# Shaping a minibinder against a Paramecium protein-disulfide reductase

The site on this Paramecium protein-disulfide reductase posed a mixed chemical problem. An exposed tryptophan, prolines and an open stretch of backbone lay between acidic residues on one side and lysines on the other, so a binder had to cover nonpolar surface while accommodating both charges. Every structure and outcome described here was computed, not measured.

Target sequence: MDNNFFGDTFVNKNGPCKIKLSDMKVIVLYFCASWCPPCVNFTPTLVEFYNDVNLETKQLEIIWVSQEESESQFKKYLEEMPWPAIPHNDKRIQQLVDKYEIKGIPTVTVLRKNGDVAKKNGKQDILKEGEGAYNLWEQLVNSE

Starting binder, 63 residues: GEKRVVYETENYIVEAEYDEEEEEYLLSLYDKGKKHPAFIREDKDPEEQAKELVESYEEYVKQ

A model of the two together, with the target as the first chain:
């Protein structure tokens, strides 16, 4: 999967950035917003997971699909994230919510290389298995 | 599950529905006429979570 699937316009806490999805073993969409208490409670756990899984080599990419209501609130919450985001007010935000039928947040959607869903919501995998969730997801994305 | 109002203030309504697949309540926050994405959580008391959600959102919109 290359950046054409998601487009090529992304930002991180340092500003505009490029990402190379074809180099990643697992790709995740993270749907969340800072007004949502379960999101605020969960995001630090996801940061730890992301850093642990990528400690030796970068193998997991997370893309934040924001539900923030303003640019300033988006930029503020982005400071807490080590992964890229789709820019605020980008049309892809609603397109992804619709495509993956997101009913609530936080949602951690694990994708196969072709953009199909490998795991609809991996939040409980992380809470139950810690780093072991990554091994489960790698198996899911490589199977049919 | 069946959606019902579990918390209401002057400016906000929260509806809750139990999601059997995720084994959590889905809460929908309305700024009286707006809909926000619900959150999924395994929960023992949706009214207490709705109150927390409204308080968090009220602080959020002040910023």
């Amino acid at each position: 999967m290359d950046n054409n699937f998601f487009g090529d316009t992304f930002v991180n806490k340092n500003g505009p950035c490029k990402i190379k999805l074809s180099d990643m073993k697992v790709i995740v969409l993270y749907f969340c917003a800072s007004w949502c208490p379960p999101c605020v409670n969960f995001t630090p756990t996801l940061v730890e997971f992301y850093n642990d899984v990528n400690l030796e080599t970068k193998q997991l990419e997370i893309i934040w699909v924001s539900q923030e209501e303003s640019e300033s609130q988006f930029k503020k919450y982005l400071e807490e994230m080590p992964w890229p985001a789709i820019p605020h007010n980008d049309k892809r935000i609603q397109q992804l919510v619709d495509k993956y039928e997101i009913k609530g947040i936080p949602t951690v959607t694990v994708l196969r290389k072709n953009g199909d869903v490998a795991k609809k919501n991996g939040k409980q995998d992380i809470l139950k298995e810690g780093e072991g969730a990554y091994n489960l997801w790698e198996q899911l994305v490589n199977s049919e | 599950g069946e959606k019902r109002v579990v918390y209401e203030t002057e400016n906000y309504i929260v509806e809750a529905e139990y999601d059997e697949e995720e084994e959590e309540y889905l809460l929908s926050l309305y700024d009286k006429g707006k809909k926000h994405p619900a959150f999924i959580r395994e929960d023992k008391d949706p009214e207490e979570q709705a109150k927390e959600l409204v308080e968090s959102y009220e602080e959020y919109v002040k910023q």

Initially, the binder's fourth strand paired with the backbone of target I105, its helix lay across target W35, P37, E69 and Q73, and its E24 formed a salt bridge with target K123. Each round mutated the best design so far, the parent.

## Round 1: H36V and S56A

H36V with S56A was predicted to destabilize the complex. Binder loop residue H36 had hydrogen-bonded to target E69, and helix residue S56 to the backbone of target W35. Neither replacement side chain can do so, but the mutant could not be placed reliably, leaving the cause uncertain. The parent stayed.

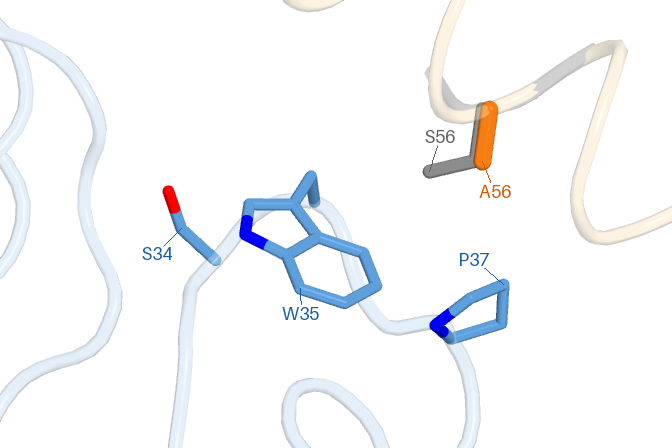
S56A beside target S34, W35 and P37, with the old side chain gray, the new one orange and target residues blue. In every panel, a dashed line is a polar contact in that particular model; the description keeps to bonds found in a majority of the models.

## Round 2: R41W

With R41W, predicted affinity increased greatly. The fourth-strand arginine had rested against target P38. Tryptophan instead lay along target K103, G104 and I105, hydrogen-bonded to T107 and the G104 backbone, and paired its own backbone with I105. Its broad ring and NH donor probably suited this partly polar surface. Binder E21 also gained a salt bridge to target K120, and this design became the parent.

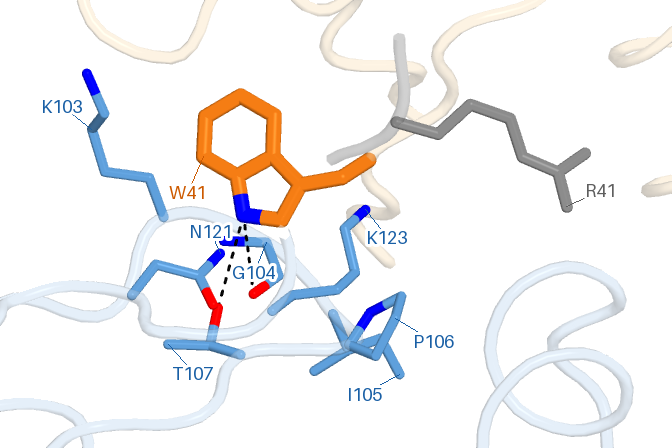
R41W near target K103 to T107, with the old binder superimposed on the new pose.

## Round 3: E24K

E24K was predicted to diminish binding. The third-strand glutamate had paired with target K123 and hydrogen-bonded to Q124, whereas lysine only grazed Q124. Replacing an attraction with a like charge was the likely cost, and E24 was kept.

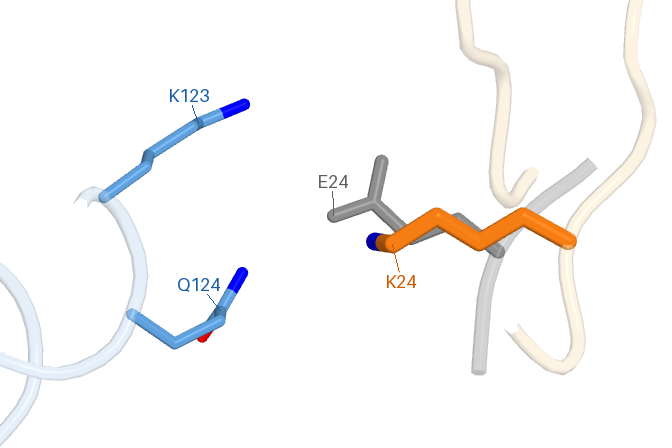
E24K beside target K123 and Q124.

## Round 4: F39L and Y60M

Together, F39L and Y60M were predicted to be neutral. On the fourth strand, leucine preserved backbone pairing with target I105 and added contact with K103. In the helix, methionine still covered target W35, E69 and Q73 but lost tyrosine's hydrogen bonds to E68, E69 and Q73. Gains and losses may have cancelled, and the parent was retained.

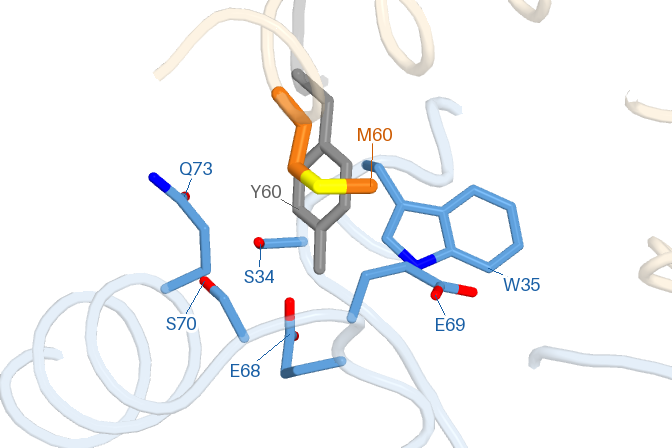
Y60M among target W35, E68, E69 and Q73.

## Round 5: E24N

The modelled interface deteriorated with E24N, which was discarded. Asparagine held neither target K123 nor Q124, and binder W41 lost its bond to target T107. Since a neutral residue also fell short, the negative charge itself probably mattered.

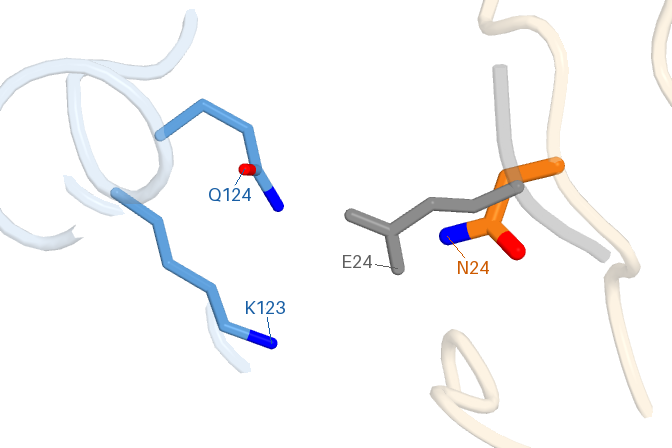
E24N beside target K123 and Q124.

## Round 6: W41H

W41H was predicted to be deleterious. Histidine kept the backbone pairing and touched target G104, but gave up packing on K103 and I105 and the hydrogen bonds to G104 and T107. The smaller ring apparently could not span the patch, so tryptophan stayed.

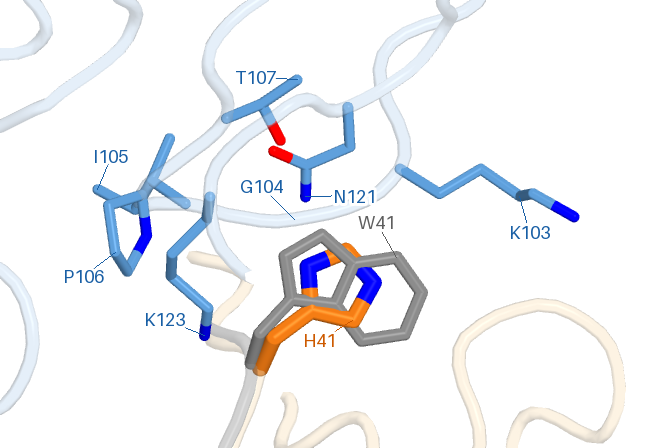
W41H beside target K103 to T107.

## Round 7: F39R

F39R was predicted to boost binding and was carried forward. Arginine preserved phenylalanine's backbone pairing with target I105 and added packing against K103, as did binder L26. Despite their like charges, arginine and lysine can lie together through their aliphatic stems, which may have helped here.

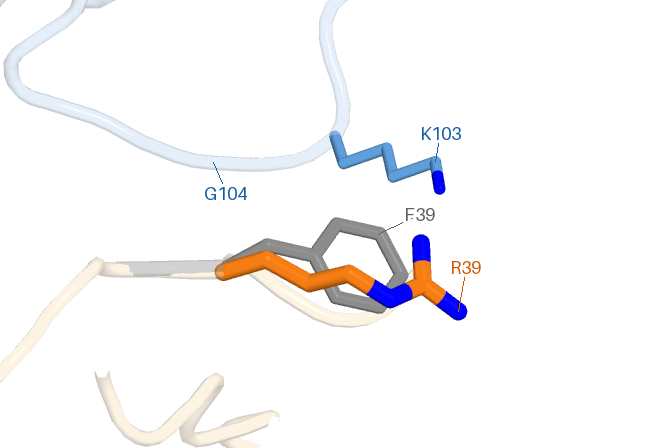
F39R beside target K103 and G104.

## Round 8: R39W, Y57H and Y60R

Combining R39W, Y57H and Y60R was predicted to destabilize the complex severely. Binder R39 had lain against target K103, while both helix tyrosines had covered target W35 and hydrogen-bonded to E69. No dependable pose emerged, so the damage could not be apportioned. The parent stood.

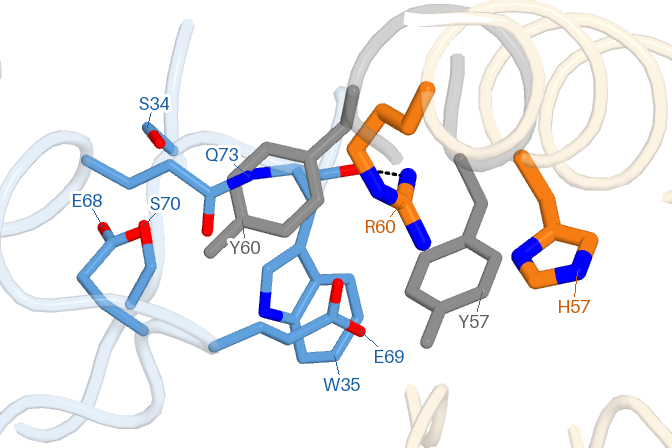
Y60R and Y57H near target W35, E68, E69 and Q73.

## Round 9: R39F, W41S and E52L

Predicted affinity decreased sharply with R39F, W41S and E52L, and none was kept. Serine abandoned tryptophan's contacts with target K103, G104, I105 and T107, phenylalanine touched only I105, and leucine in the helix scarcely reached target P37, where glutamate had packed. Losing the indole was the likeliest cause, although it was not isolated.

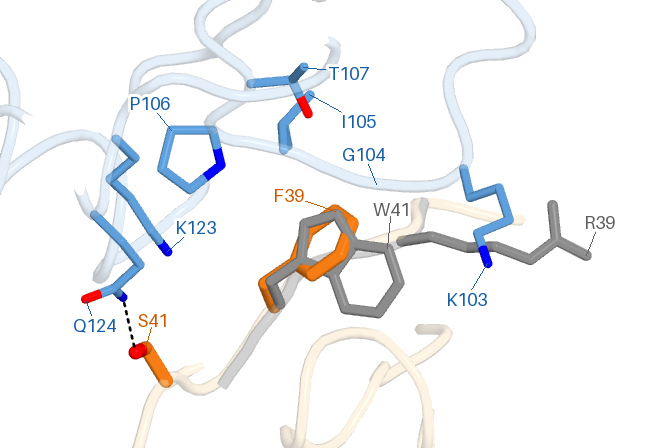
W41S and R39F near target K103 to T107, with the old binder superimposed on the new pose.

## Round 10: W41F and Y60M

The pair W41F and Y60M was predicted to diminish binding. Phenylalanine packed on target K103 and G104 but, lacking a ring NH, lost the hydrogen bonds to G104 and T107. Methionine preserved tyrosine's packing but shed its bonds to target E68 and E69. Either loss could have contributed, and the parent remained.

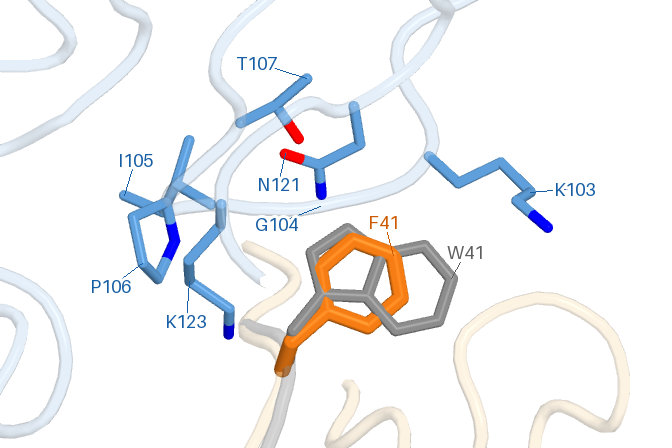
W41F beside target K103 to T107.

## Round 11: W41P and E42V

With W41P and E42V, the modelled interface deteriorated badly. Proline, which has neither a large ring nor a backbone NH, lost the strand pairing and only brushed target I105. Valine lost glutamate's marginal contact with target P38, and binder E24 left target K123. Both mutations were dropped.

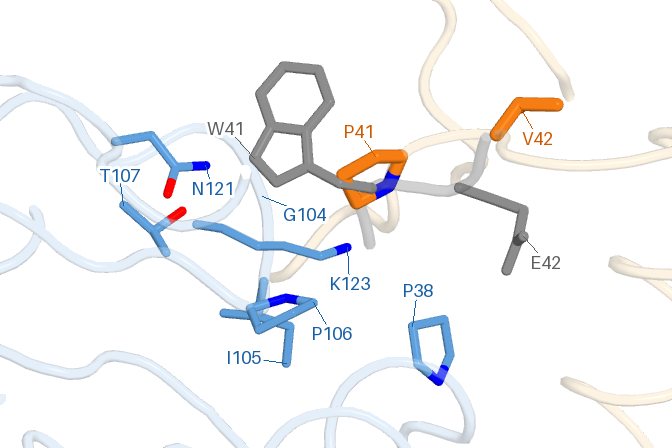
W41P and E42V near target P38 and G104 to T107.

## Round 12: R39L and Y60K

R39L with Y60K left predicted affinity essentially unchanged. Leucine reproduced arginine's contacts with target K103 and I105. Lysine left target E68, E69 and Q73 for S34 while still touching W35, and binder V61 moved against target W35 and E69, perhaps compensating. The parent was kept.

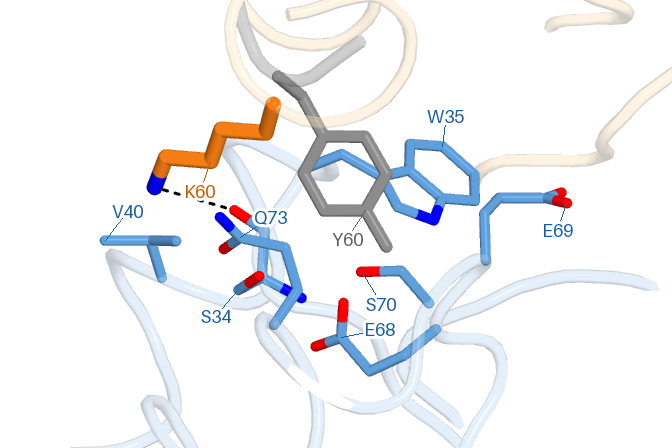
Y60K near target S34, W35, E69 and Q73.

## Round 13: P37R and D43P

P37R and D43P were jointly predicted to stabilize the complex, and both were adopted. Neither binder position, on the fourth strand and the following loop respectively, held a steady target contact before or after. Binder Q49 gained packing on target P38, but the contacts offered little further explanation.

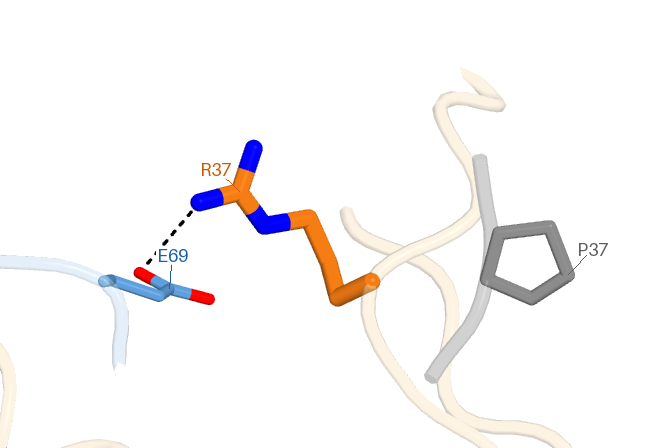
P37R near target E69.

## Round 14: A38E

A38E was predicted to be deleterious. Like alanine, the fourth-strand glutamate packed on target W35, but it brought a negative charge close to target E69, probably causing repulsion. Binder E21 also lost its salt bridge to target K120. The parent was unchanged.

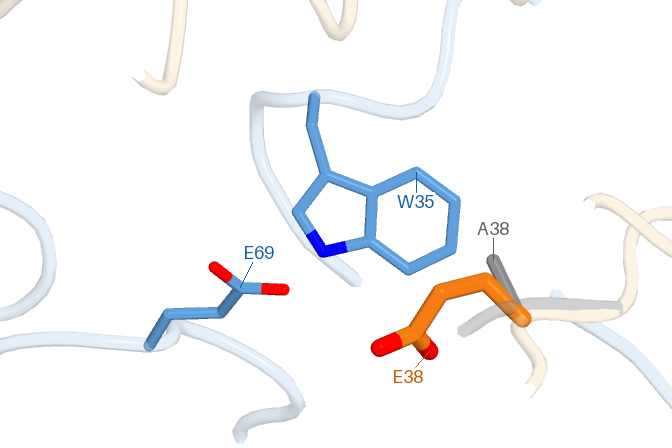
A38E beside target W35 and E69.

## Round 15: T9N, E23Q and A38G

The modelled interface improved with T9N, E23Q and A38G, giving a new parent. Binder positions 9 and 23, on the first and third strands, had no stable target contact in either form, and glycine loosened alanine's contact with target W35. Binder E21 gained a salt bridge to target K103, but no single mutation could be credited.

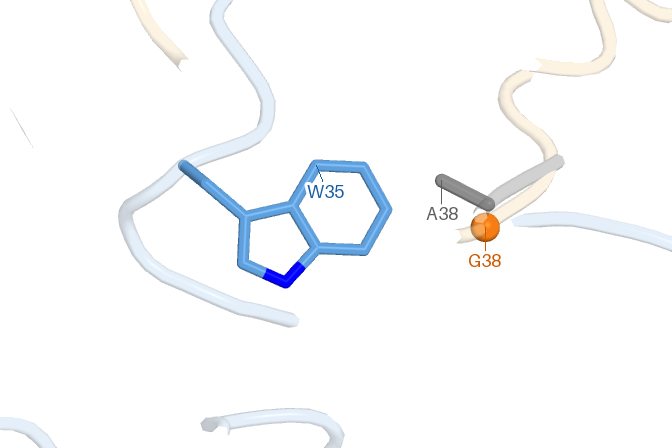
A38G beside target W35.

## Round 16: D45N, E52I and S56A

D45N, E52I and S56A were predicted to be neutral as a set and were not retained. Binder loop position 45 stayed off the target. Isoleucine and alanine maintained packing on target P37, although serine's hydrogen bond to the W35 backbone disappeared. That bond seemed dispensable here, casting some suspicion on H36V in round 1, albeit in a different parent.

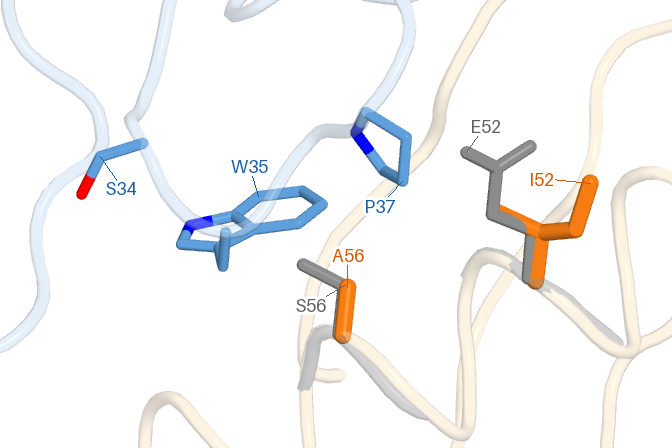
S56A and E52I beside target S34, W35 and P37.

## Round 17: K51R, E52I and L53F

Predicted affinity hardly moved with K51R, E52I and L53F, so the parent stayed. Of these helix positions, 51 remained out of contact, 52 still packed on target P37, and 53 on target W35. Binder Q49 lost contact with target P38. The larger ring at 53 apparently found no additional partner.

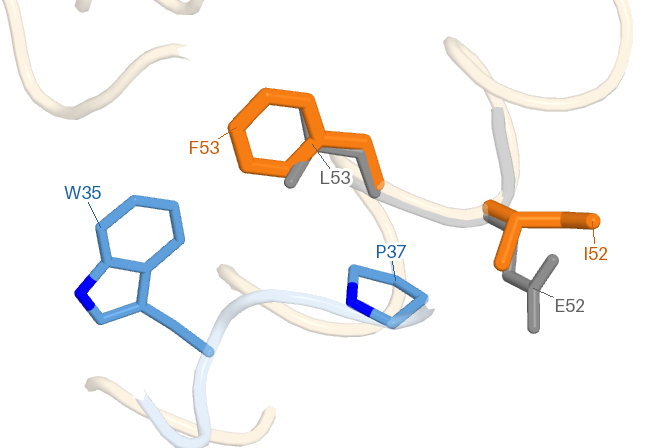
L53F and E52I beside target W35 and P37.

## Round 18: E24K, Q49I and Q63Y

E24K, Q49I and Q63Y together were predicted to diminish binding and were set aside. Lysine again forfeited the salt bridge to target K123, isoleucine lost glutamine's packing on target P38, and the terminal tyrosine, like its predecessor, merely skimmed the region around target Q73. Given round 3, the charge reversal probably contributed.

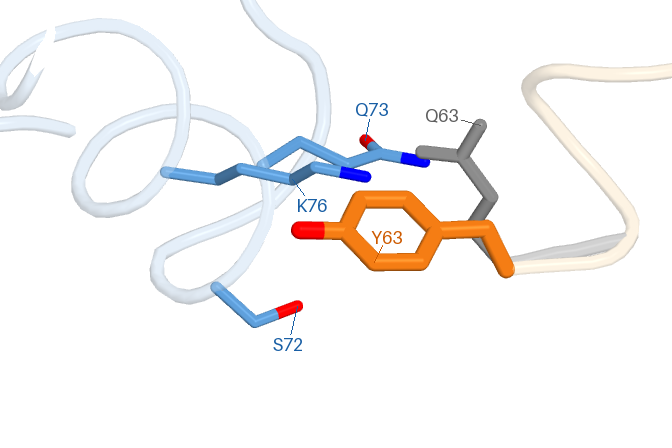
Q63Y near target S72, Q73 and K76.

## The resulting design

The best design came from round 15 and carried T9N, E23Q, P37R, A38G, F39R, R41W and D43P. Its interface was confidently modelled, and its predicted binding far exceeded that of the starting design.

Final sequence: GEKRVVYENENYIVEAEYDEEEQEYLLSLYDKGKKHRGRIWEPKDPEEQAKELVESYEEYVKQ

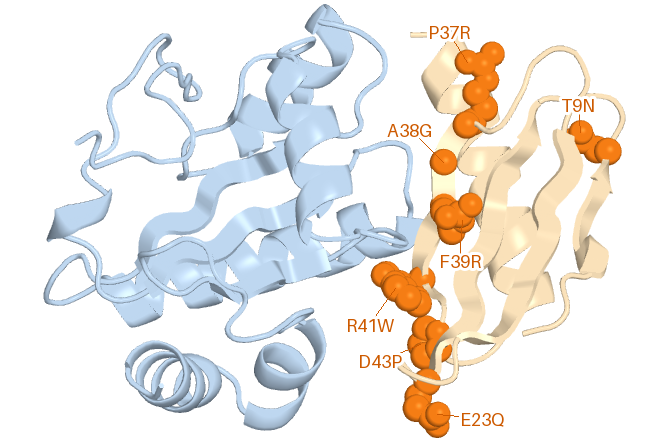
The final complex, with the target pale blue, the binder pale orange and side chains that differ from the start as orange spheres.

## What this target wants

The predictions favored a binder strand paired with target I105, carrying tryptophan at position 41 to cover K103 to I105 and hydrogen-bond to G104 and T107. At binder position 39 they favored arginine against target K103, with leucine a possible alternative. They also favored an acid at binder position 24 facing target K123, while binder D19 and E21 met target K103, and E21 also K120, in the final model.

On the binder helix, L53, Y57 and Y60 covered target W35, and positions 52 and 56 covered target P37. The predictions tolerated several substitutions at 52, 53, 56 and 60 when made in combination, suggesting that packing mattered more there than any particular hydrogen bond. They disfavored smaller residues at 41, loss or reversal of the charge at 24, and an acid at 38 beside target E69.